The starting design is an antibody Fv set against a thioredoxin from Hoyosellaceae. VH lies mainly along a short helix of the target, while VL covers the neighbouring loops.

Target: MPAIAQVGNSDFWTKVRDSEAAAIVEFWGPWCGLCRAFTPTLEQFAEDNASQLHVFGVHVGNEPDIAAEYGVTSTPTTLVFHQGKVVRTMKGVRSRAELDAELAEFL

Starting design: VH: EVQLVQSGAELKKPGESLKISCKASGYDFTRRLIVWVRQMPGEGLEWMGSIYPRSSNTRYSLSFEGRVTFSVDKSTTTAYLQWSSLKVSDSAIYYCARFGKTEKGTSTLDPWGQGTLVTVSS VL: DIVMTQSPSSLSASVGDRVTITCRASQSIYNLLNWYQQKPGKAPKVLIYAATNLESGIPSRFSGSGSGSHFTLTISSLQPEDFATYYCQEYPQVNVVTFGQGTKVEIK

Predicted starting complex, target first:
């Protein structure tokens, strides 16, 4: 049963910024209804593509500093990191088909 | 020891500018949000906004946007709150506080500065 | 924006009394609520974090309960040093903080 690995101040920089593969990061919170709708889709996407890319979560209540670092002001917001830089920003919910299409170049 | 030490009390006239400081020590200043809180005489705590020192990204409460400016000096690990033109209604105690981590990885405002009393009178 | 409503705004009680202060959020904030104590002339300090967790060094007569949108702070046996104002504070909005209006506890 896959769950999206959570990252915070202690490991975000090494796991996300230093990753050779693309790292998809969902900024979320348990109070967030749209996140409850989106997270299962992202979990399945992560499981299906585990050999090509990394998927992480950032709990914005616990990690306000990381949210501030990347100017995240709403949830869900999904950032795609490649070679230490944000290369995509996805605000709001995505369907599986939309995720596949938006992230095709990393698959 | 993690500390926030604020500049001393200020007595000002309406229309004057003011910049008060919050000196941080004992932690990596660049990686923790600083918040500013106003407490008017006899009143509760009022969040004014936040600044992230590494990037200087700010977020202002609607009540304070356009009325104050937050800034930081990373080399002196100091946060600043400033007014371009004070009003009598700005008379209050102003606190800085840091977003800190608890033992369970959640966030609180800890520590707080000791507060800076600002009195604006004609 | 989330509105925090704290009640009562003030209360008077005797040493030894059980005191309960409530904080209600305008929408669910899960357990992302902290309680602070502020004594006259001092900065606030953390009592309770994440709704129910007692901060290190805080007496066990203080406890927090609740989740979602309704939260309580309880002092099981009020002591003279508990004269203070108590604030709830939420933080589920990204980099936004909201305080309740405060509850002033006076000892008879």
């Amino acid at each position: 049963m896959p769950a999206i690995a959570q990252v915070g101040n202690s490991d975000f920089w090494t796991k996300v910024r230093d990753s050779e593969a693309a790292a998809i990061v969902e900024f979320w919170g348990p109070w967030c209804g749209l996140c409850r709708a989106f997270t299962p889709t992202l979990e399945q996407f992560a499981e299906d593509n585990a050999s090509q890319l990394h998927v992480f979560g950032v709990h914005v209540g616990n990690e306000p500093d990381i949210a501030a670092e990347y100017g995240v002001t709403s949830t869900p917001t999904t950032l795609v990191f490649h070679q230490g830089k944000v290369v995509r920003t996805m605000k709001g919910v995505r369907s599986r088909a939309e995720l596949d299409a938006e992230l095709a170049e990393f698959l | 020891e993690v500390q926030l030490v604020q500049s001393g009390a200020e007595l000002k006239k309406p229309g004057e500018s003011l910049k008060i400081s919050c000196k941080a020590s004992g932690y990596d200043f660049t990686r923790r949000l600083i918040v500013w809180v106003r407490q008017m005489p006899g009143e509760g705590l009022e969040w004014m906004g936040s600044i992230y020192p590494r990037s200087s990204n700010t977020r202002y409460s609607l009540s304070f946007e356009g009325r104050v400016t937050f800034s930081v000096d990373k080399s002196t690990t100091t946060a600043y709150l400033q007014w371009s033109s004070l009003k009598v209604s700005d008379s209050a105690i102003y606190y800085c506080a840091r977003f800190g981590k608890t033992e369970k990885g959640t966030s609180t405002l800890d520590p707080w500065g000791q507060g800076t009393l600002v009195t604006v009178s004609s | 924006d989330i509105v925090m409503t704290q009640s009562p705004s003030s209360l008077s009680a005797s040493v030894g009394d059980r005191v309960t202060i409530t904080c209600r959020a305008s929408q669910s904030i899960y357990n992302l609520l902290n309680w602070y104590q502020q004594k006259p002339g001092k900065a606030p300090k953390v009592l309770i974090y994440a709704a129910t967790n007692l901060e290190s060094g805080i007496p066990s007569r203080f406890s927090g309960s609740g989740s979602g949108s309704h939260f309580t702070l309880t002092i099981s046996s009020l002591q003279p040093e508990d004269f203070a104002t108590y604030y709830c504070q939420e933080y589920p909005q990204v980099n936004v903080v909201t305080f309740g209006q405060g509850t002033k506890v006076e000892i008879k």

Every structure and every effect on binding here is a model's prediction, plausible perhaps, but never measured. Numbering is sequential along each chain; binder residues carry VH or VL, and all others belong to the target.

On the helix, VH L33 rests against P64 and A68, while VH R32 and VH R54 form salt bridges with D65 and E69. Nearby, VH K101 pairs with E63. In the loops, VL L32 and VL P92 meet W31, and VL V94 lies against V60, T73 and S74.

What happens if we make VL L32P and VL P92K together? The leucine touches W31 and H59; the proline leans on W31 and hydrogen-bonds to it through the backbone. Predicted binding is unchanged, and the start remains the incumbent, our best design so far. The new proline only grazes W31, and the lysine keeps the packing without the bond, so the lost contacts seem dispensable in this pairing.

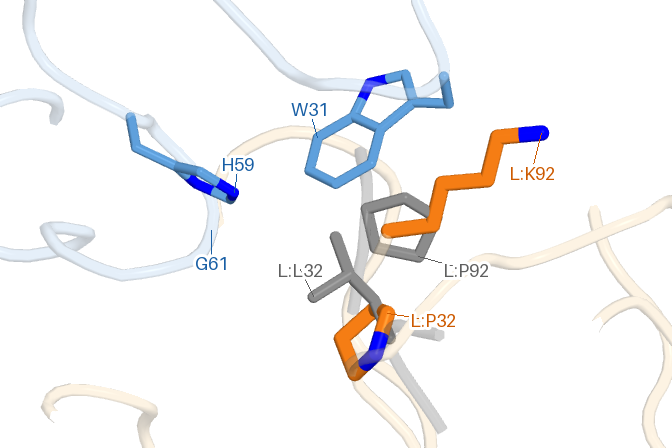
VL L32P and VL P92K beside W31, H59 and G61, with old side chains gray, new ones orange and target residues blue. The close-ups each come from a single predicted structure, whose polar contacts are dashed; only those that persist from model to model count as bonds in the text.

And if VL P92M alone replaces that proline against W31? This is predicted to weaken binding, and it is dropped. Methionine touches W31 without the backbone bond, and VL V94 loses S74. Since lysine gives up the same bond, that loss alone cannot explain the difference.

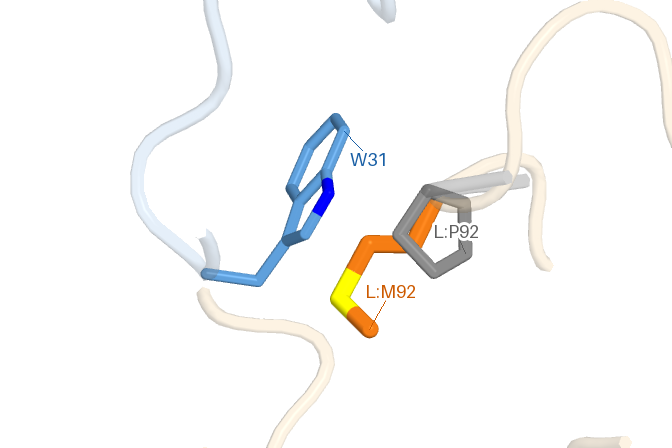
VL P92M next to W31.

What should we expect from VH L33G, VH N57S, VL S28D and VL Y91W? The leucine covers P64 and A68 and has a backbone bond to D65, the asparagine bonds to the A68 backbone, the serine skims W31, and the tyrosine rests on G61. The round is predicted to be very damaging, so the incumbent stays. The binder can no longer be placed reliably. Glycine may leave a hollow over the helix, though any of the four could be responsible.

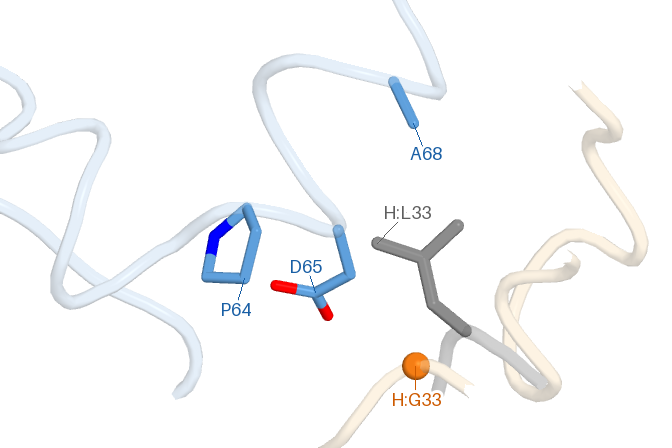
VH L33G with P64, D65 and A68.

How about VH R32T, VL L32F, VL Y91R and VL N95H? These alter the salt bridge to D65 and the packing against W31, H59, G61 and P64. Predicted binding is greatly reduced, and the set is discarded. No dependable arrangement emerges, leaving no contacts to tell us why.

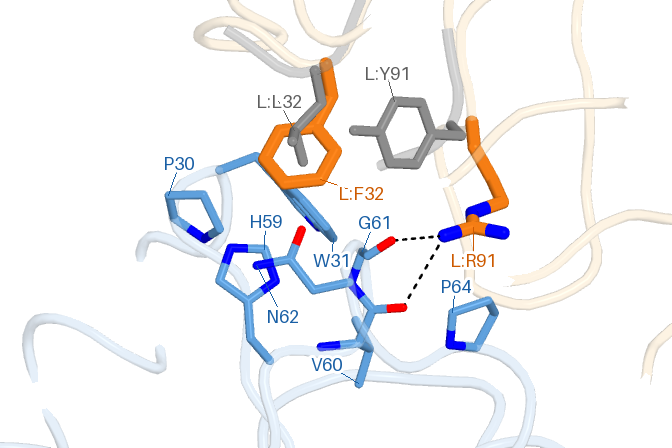
VL L32F and VL Y91R near W31, H59, G61 and P64.

What does one extra methyl group do in VH S107T, where serine hydrogen-bonds to the backbone of G61? It is predicted to strengthen binding and enters the incumbent. Threonine keeps that bond and also reaches the N62 backbone, perhaps because its branched side chain holds the hydroxyl in a useful orientation.

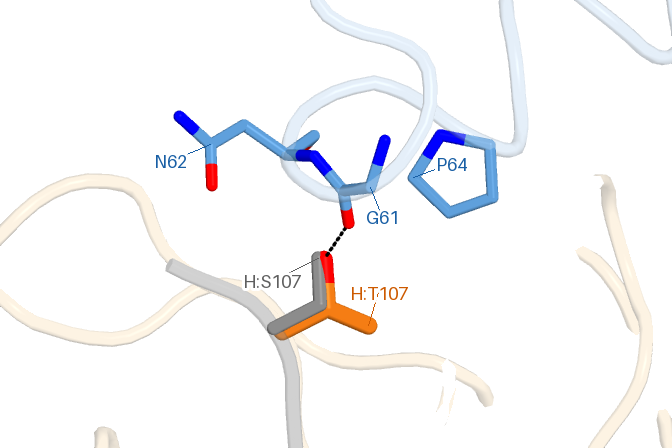
VH S107T beside G61, N62 and P64.

Where do VH F99W and VL Y30E take us? The phenylalanine sits on P64; the tyrosine touches P30 and W31 and bonds to the P30 backbone. Predicted binding is improved, and both are carried forward. Tryptophan stays on P64, while glutamate touches P30 and hydrogen-bonds to H59. Neighbours shift too: VH K101 gains a backbone bond to D65 as VH L33 loses its own. A broader aromatic face may suit the proline ring, but this round cannot separate the two replacements.

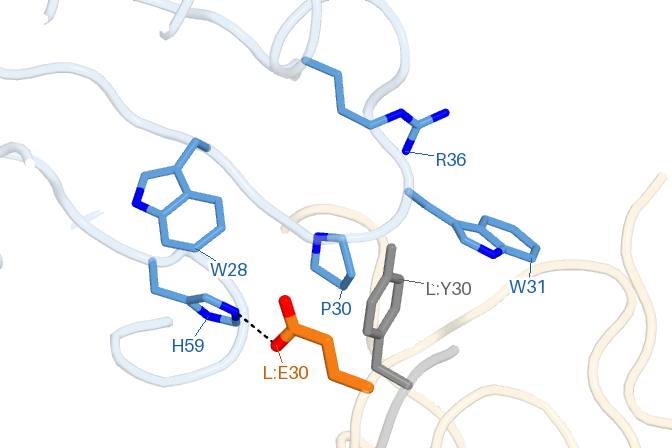
VL Y30E among W28, P30, W31, R36 and H59.

What follows from VH L33W, VH R54Y, VH W99R and VL I29L? The old residues meet A68, E69, P64 and W31, respectively. The combination is predicted to impair binding severely and is set aside. With no trustworthy placement, we can only suspect crowding at the helix, removal of the E69 salt bridge, or an ill-suited charge beside P64.

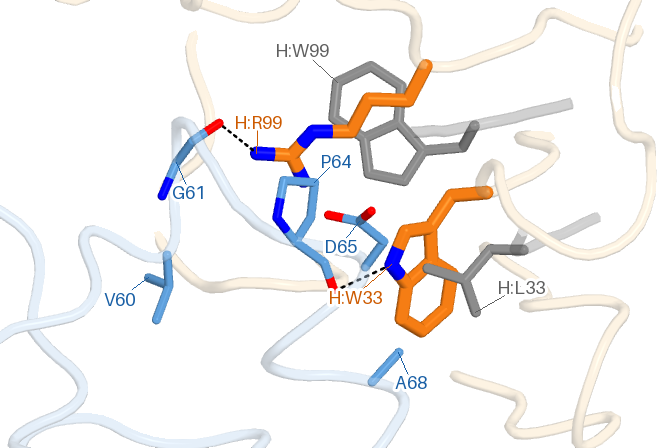
VH L33W and VH W99R near G61, P64, D65 and A68.

How do VH L33F, VH T107I, VL S28A and VL Q93L fare? In the incumbent, the leucine touches A68, the threonine P64 and the glutamine W31, to which the serine makes a backbone bond. Together they are predicted to be very harmful, and none is kept. Phenylalanine still meets A68 and isoleucine lies against N62 and P64, but VH W99 loses P64, and contacts with T73 fall away. The larger side chains may displace their neighbours.

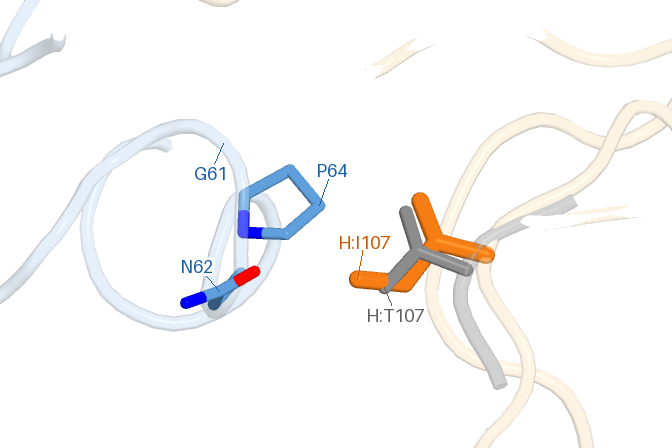
VH T107I with G61, N62 and P64.

What about VL S28P alone, at the serine whose backbone bonds to W31? It is predicted to be tolerated, without displacing the incumbent. Proline preserves the bond, which suggests that the serine side chain matters little.

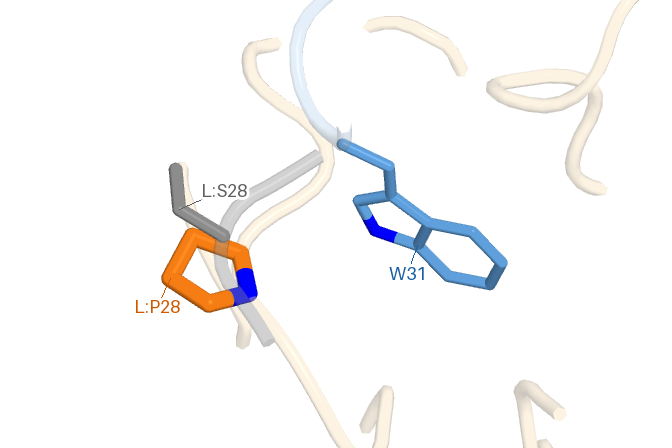
VL S28P beside W31.

Suppose VL E30Y restores tyrosine where glutamate touches P30 and bonds to H59: what then? Predicted binding is essentially unchanged, so glutamate stays. Tyrosine trades the H59 bond for packing against W31. By inference, the earlier gain owes more to VH F99W, although the tryptophan loses its P64 contact here, so that contact is not the whole explanation.

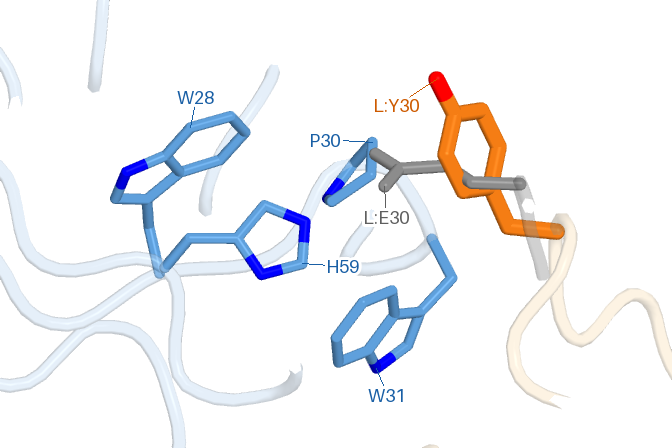
VL E30Y with W28, P30, W31 and H59.

And if VL E30Y comes with VL V94I, enlarging the valine that meets V60, T73 and S74? The pair is predicted to be harmless but brings no gain, and the incumbent stands. Isoleucine adds V72, and tyrosine bonds to R36 and the P30 backbone. Added contacts, it seems, need not add predicted affinity.

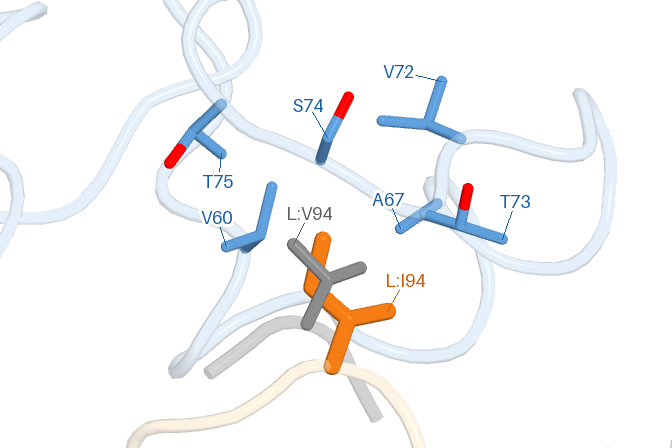
VL V94I among V60, V72, T73 and S74.

What do you make of VH R32Q, VL Y91L, VL Q93K and VL N95L? The arginine forms a salt bridge with D65, the tyrosine touches G61, the glutamine touches W31, and the asparagine rests on P64 and bonds to its backbone. The round is predicted to be advantageous, and all four join the incumbent. VH Q32 has no lasting contact and VL K93 merely brushes W31, but VL L91 keeps G61 and VL L95 spans P64 and A68. VH L33 also regains P64. Better nonpolar cover of the helix plausibly outweighs the lost polar bonds, though no single replacement can claim the credit.

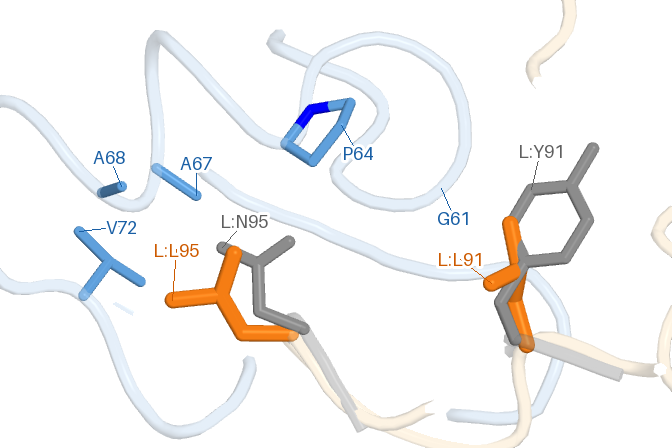
VL N95L and VL Y91L near G61, P64, A67, A68 and V72.

How does the design respond to VH L33Y with VH S55G? The leucine now touches P64, D65 and A68, while the serine hardly reaches A68. Predicted binding is sharply reduced, and neither is retained. Tyrosine keeps P64 and A68 but loses D65, VL L95 leaves A68, and VL E30 loses its H59 bond. The ring may nudge the whole Fv out of position.

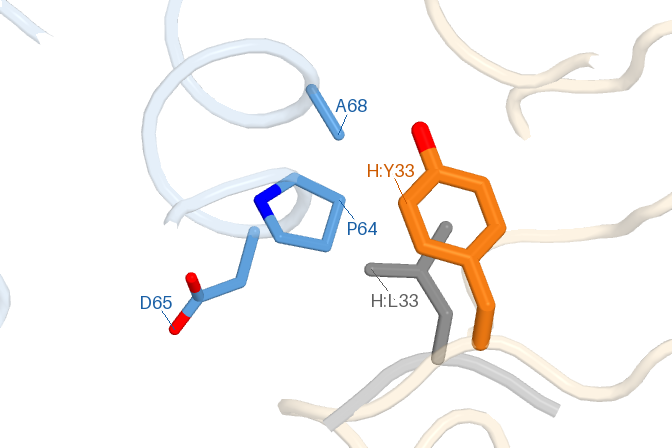
VH L33Y against P64, D65 and A68.

What comes of VH R31E, VH L33F, VL S28T and VL L91F? The arginine skims W13 and D65, the serine skims P30 and W31, and the leucines cover the helix and G61, respectively. These are predicted to weaken binding greatly, so the incumbent holds. VH F33 keeps the helix contacts, but VL F91 leaves G61 and VL V94 loses V72. Poorly fitting rings, or a glutamate near the acidic D65, could be the cause.

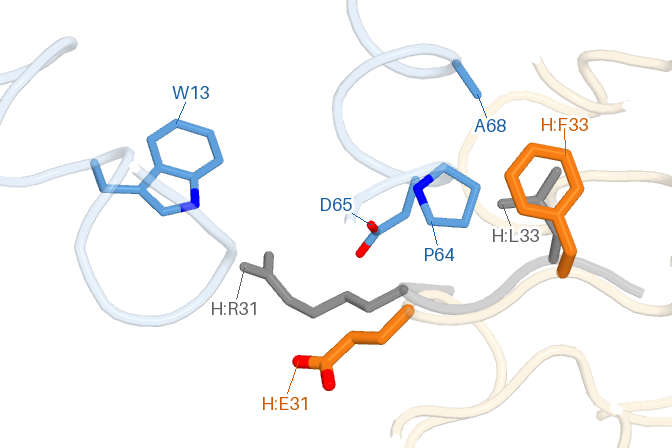
VH L33F and VH R31E with W13, P64, D65 and A68.

What if we combine VH Y52I and VL P92N? The tyrosine lies along D65, A68 and E69 and hydrogen-bonds to E69; the proline now only grazes W31. The pair is predicted to impair binding and is not adopted. Asparagine gains a backbone bond to W31, but isoleucine, shorter and without a hydroxyl, loses E69, which may be the greater cost.

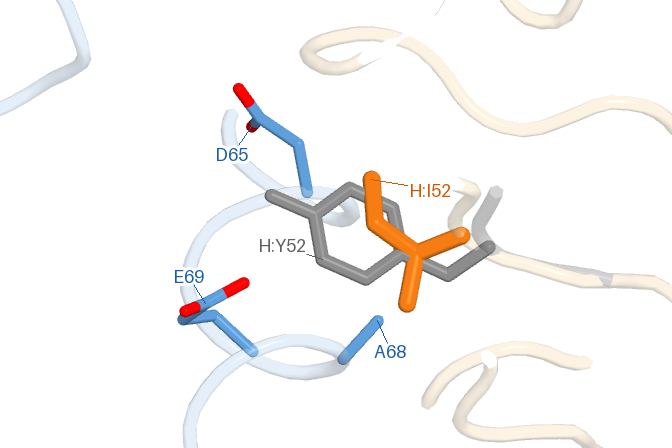
VH Y52I beside D65, A68 and E69.

The best design overall therefore carries VH R32Q, VH F99W, VH S107T, VL Y30E, VL Y91L, VL Q93K and VL N95L. Its predicted binding is greatly improved over the start, and its interface is modelled with confidence.

Final design: VH: EVQLVQSGAELKKPGESLKISCKASGYDFTRQLIVWVRQMPGEGLEWMGSIYPRSSNTRYSLSFEGRVTFSVDKSTTTAYLQWSSLKVSDSAIYYCARWGKTEKGTTTLDPWGQGTLVTVSS VL: DIVMTQSPSSLSASVGDRVTITCRASQSIENLLNWYQQKPGKAPKVLIYAATNLESGIPSRFSGSGSGSHFTLTISSLQPEDFATYYCQELPKVLVVTFGQGTKVEIK

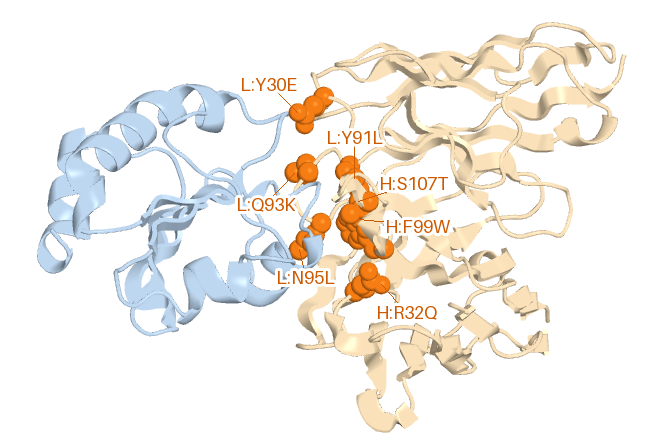
The final complex, with the target pale blue, the binder pale orange and side chains that differ from the start as orange spheres.

So what does this target want from a binder? The predictions favor nonpolar cover over P64 and A68, supplied by VH L33, VH W99 and VL L95. Around that patch they favor polar partners: VH Y52 and VH R54 for E69, VH K101 for E63, and the small hydroxyl-bearing VH T107 for the backbone near G61. On the loops, moderate aliphatic side chains fit at VL 91 and VL 94, while VL 30 accepts glutamate or tyrosine. A salt bridge to D65 appears optional.

The predictions argue against methionine at VL 92 and, less directly, against removing the partners of E69. They also counsel keeping leucine at VH 33: every design with glycine or an aromatic ring there is predicted to bind far more weakly, although each carries other replacements too.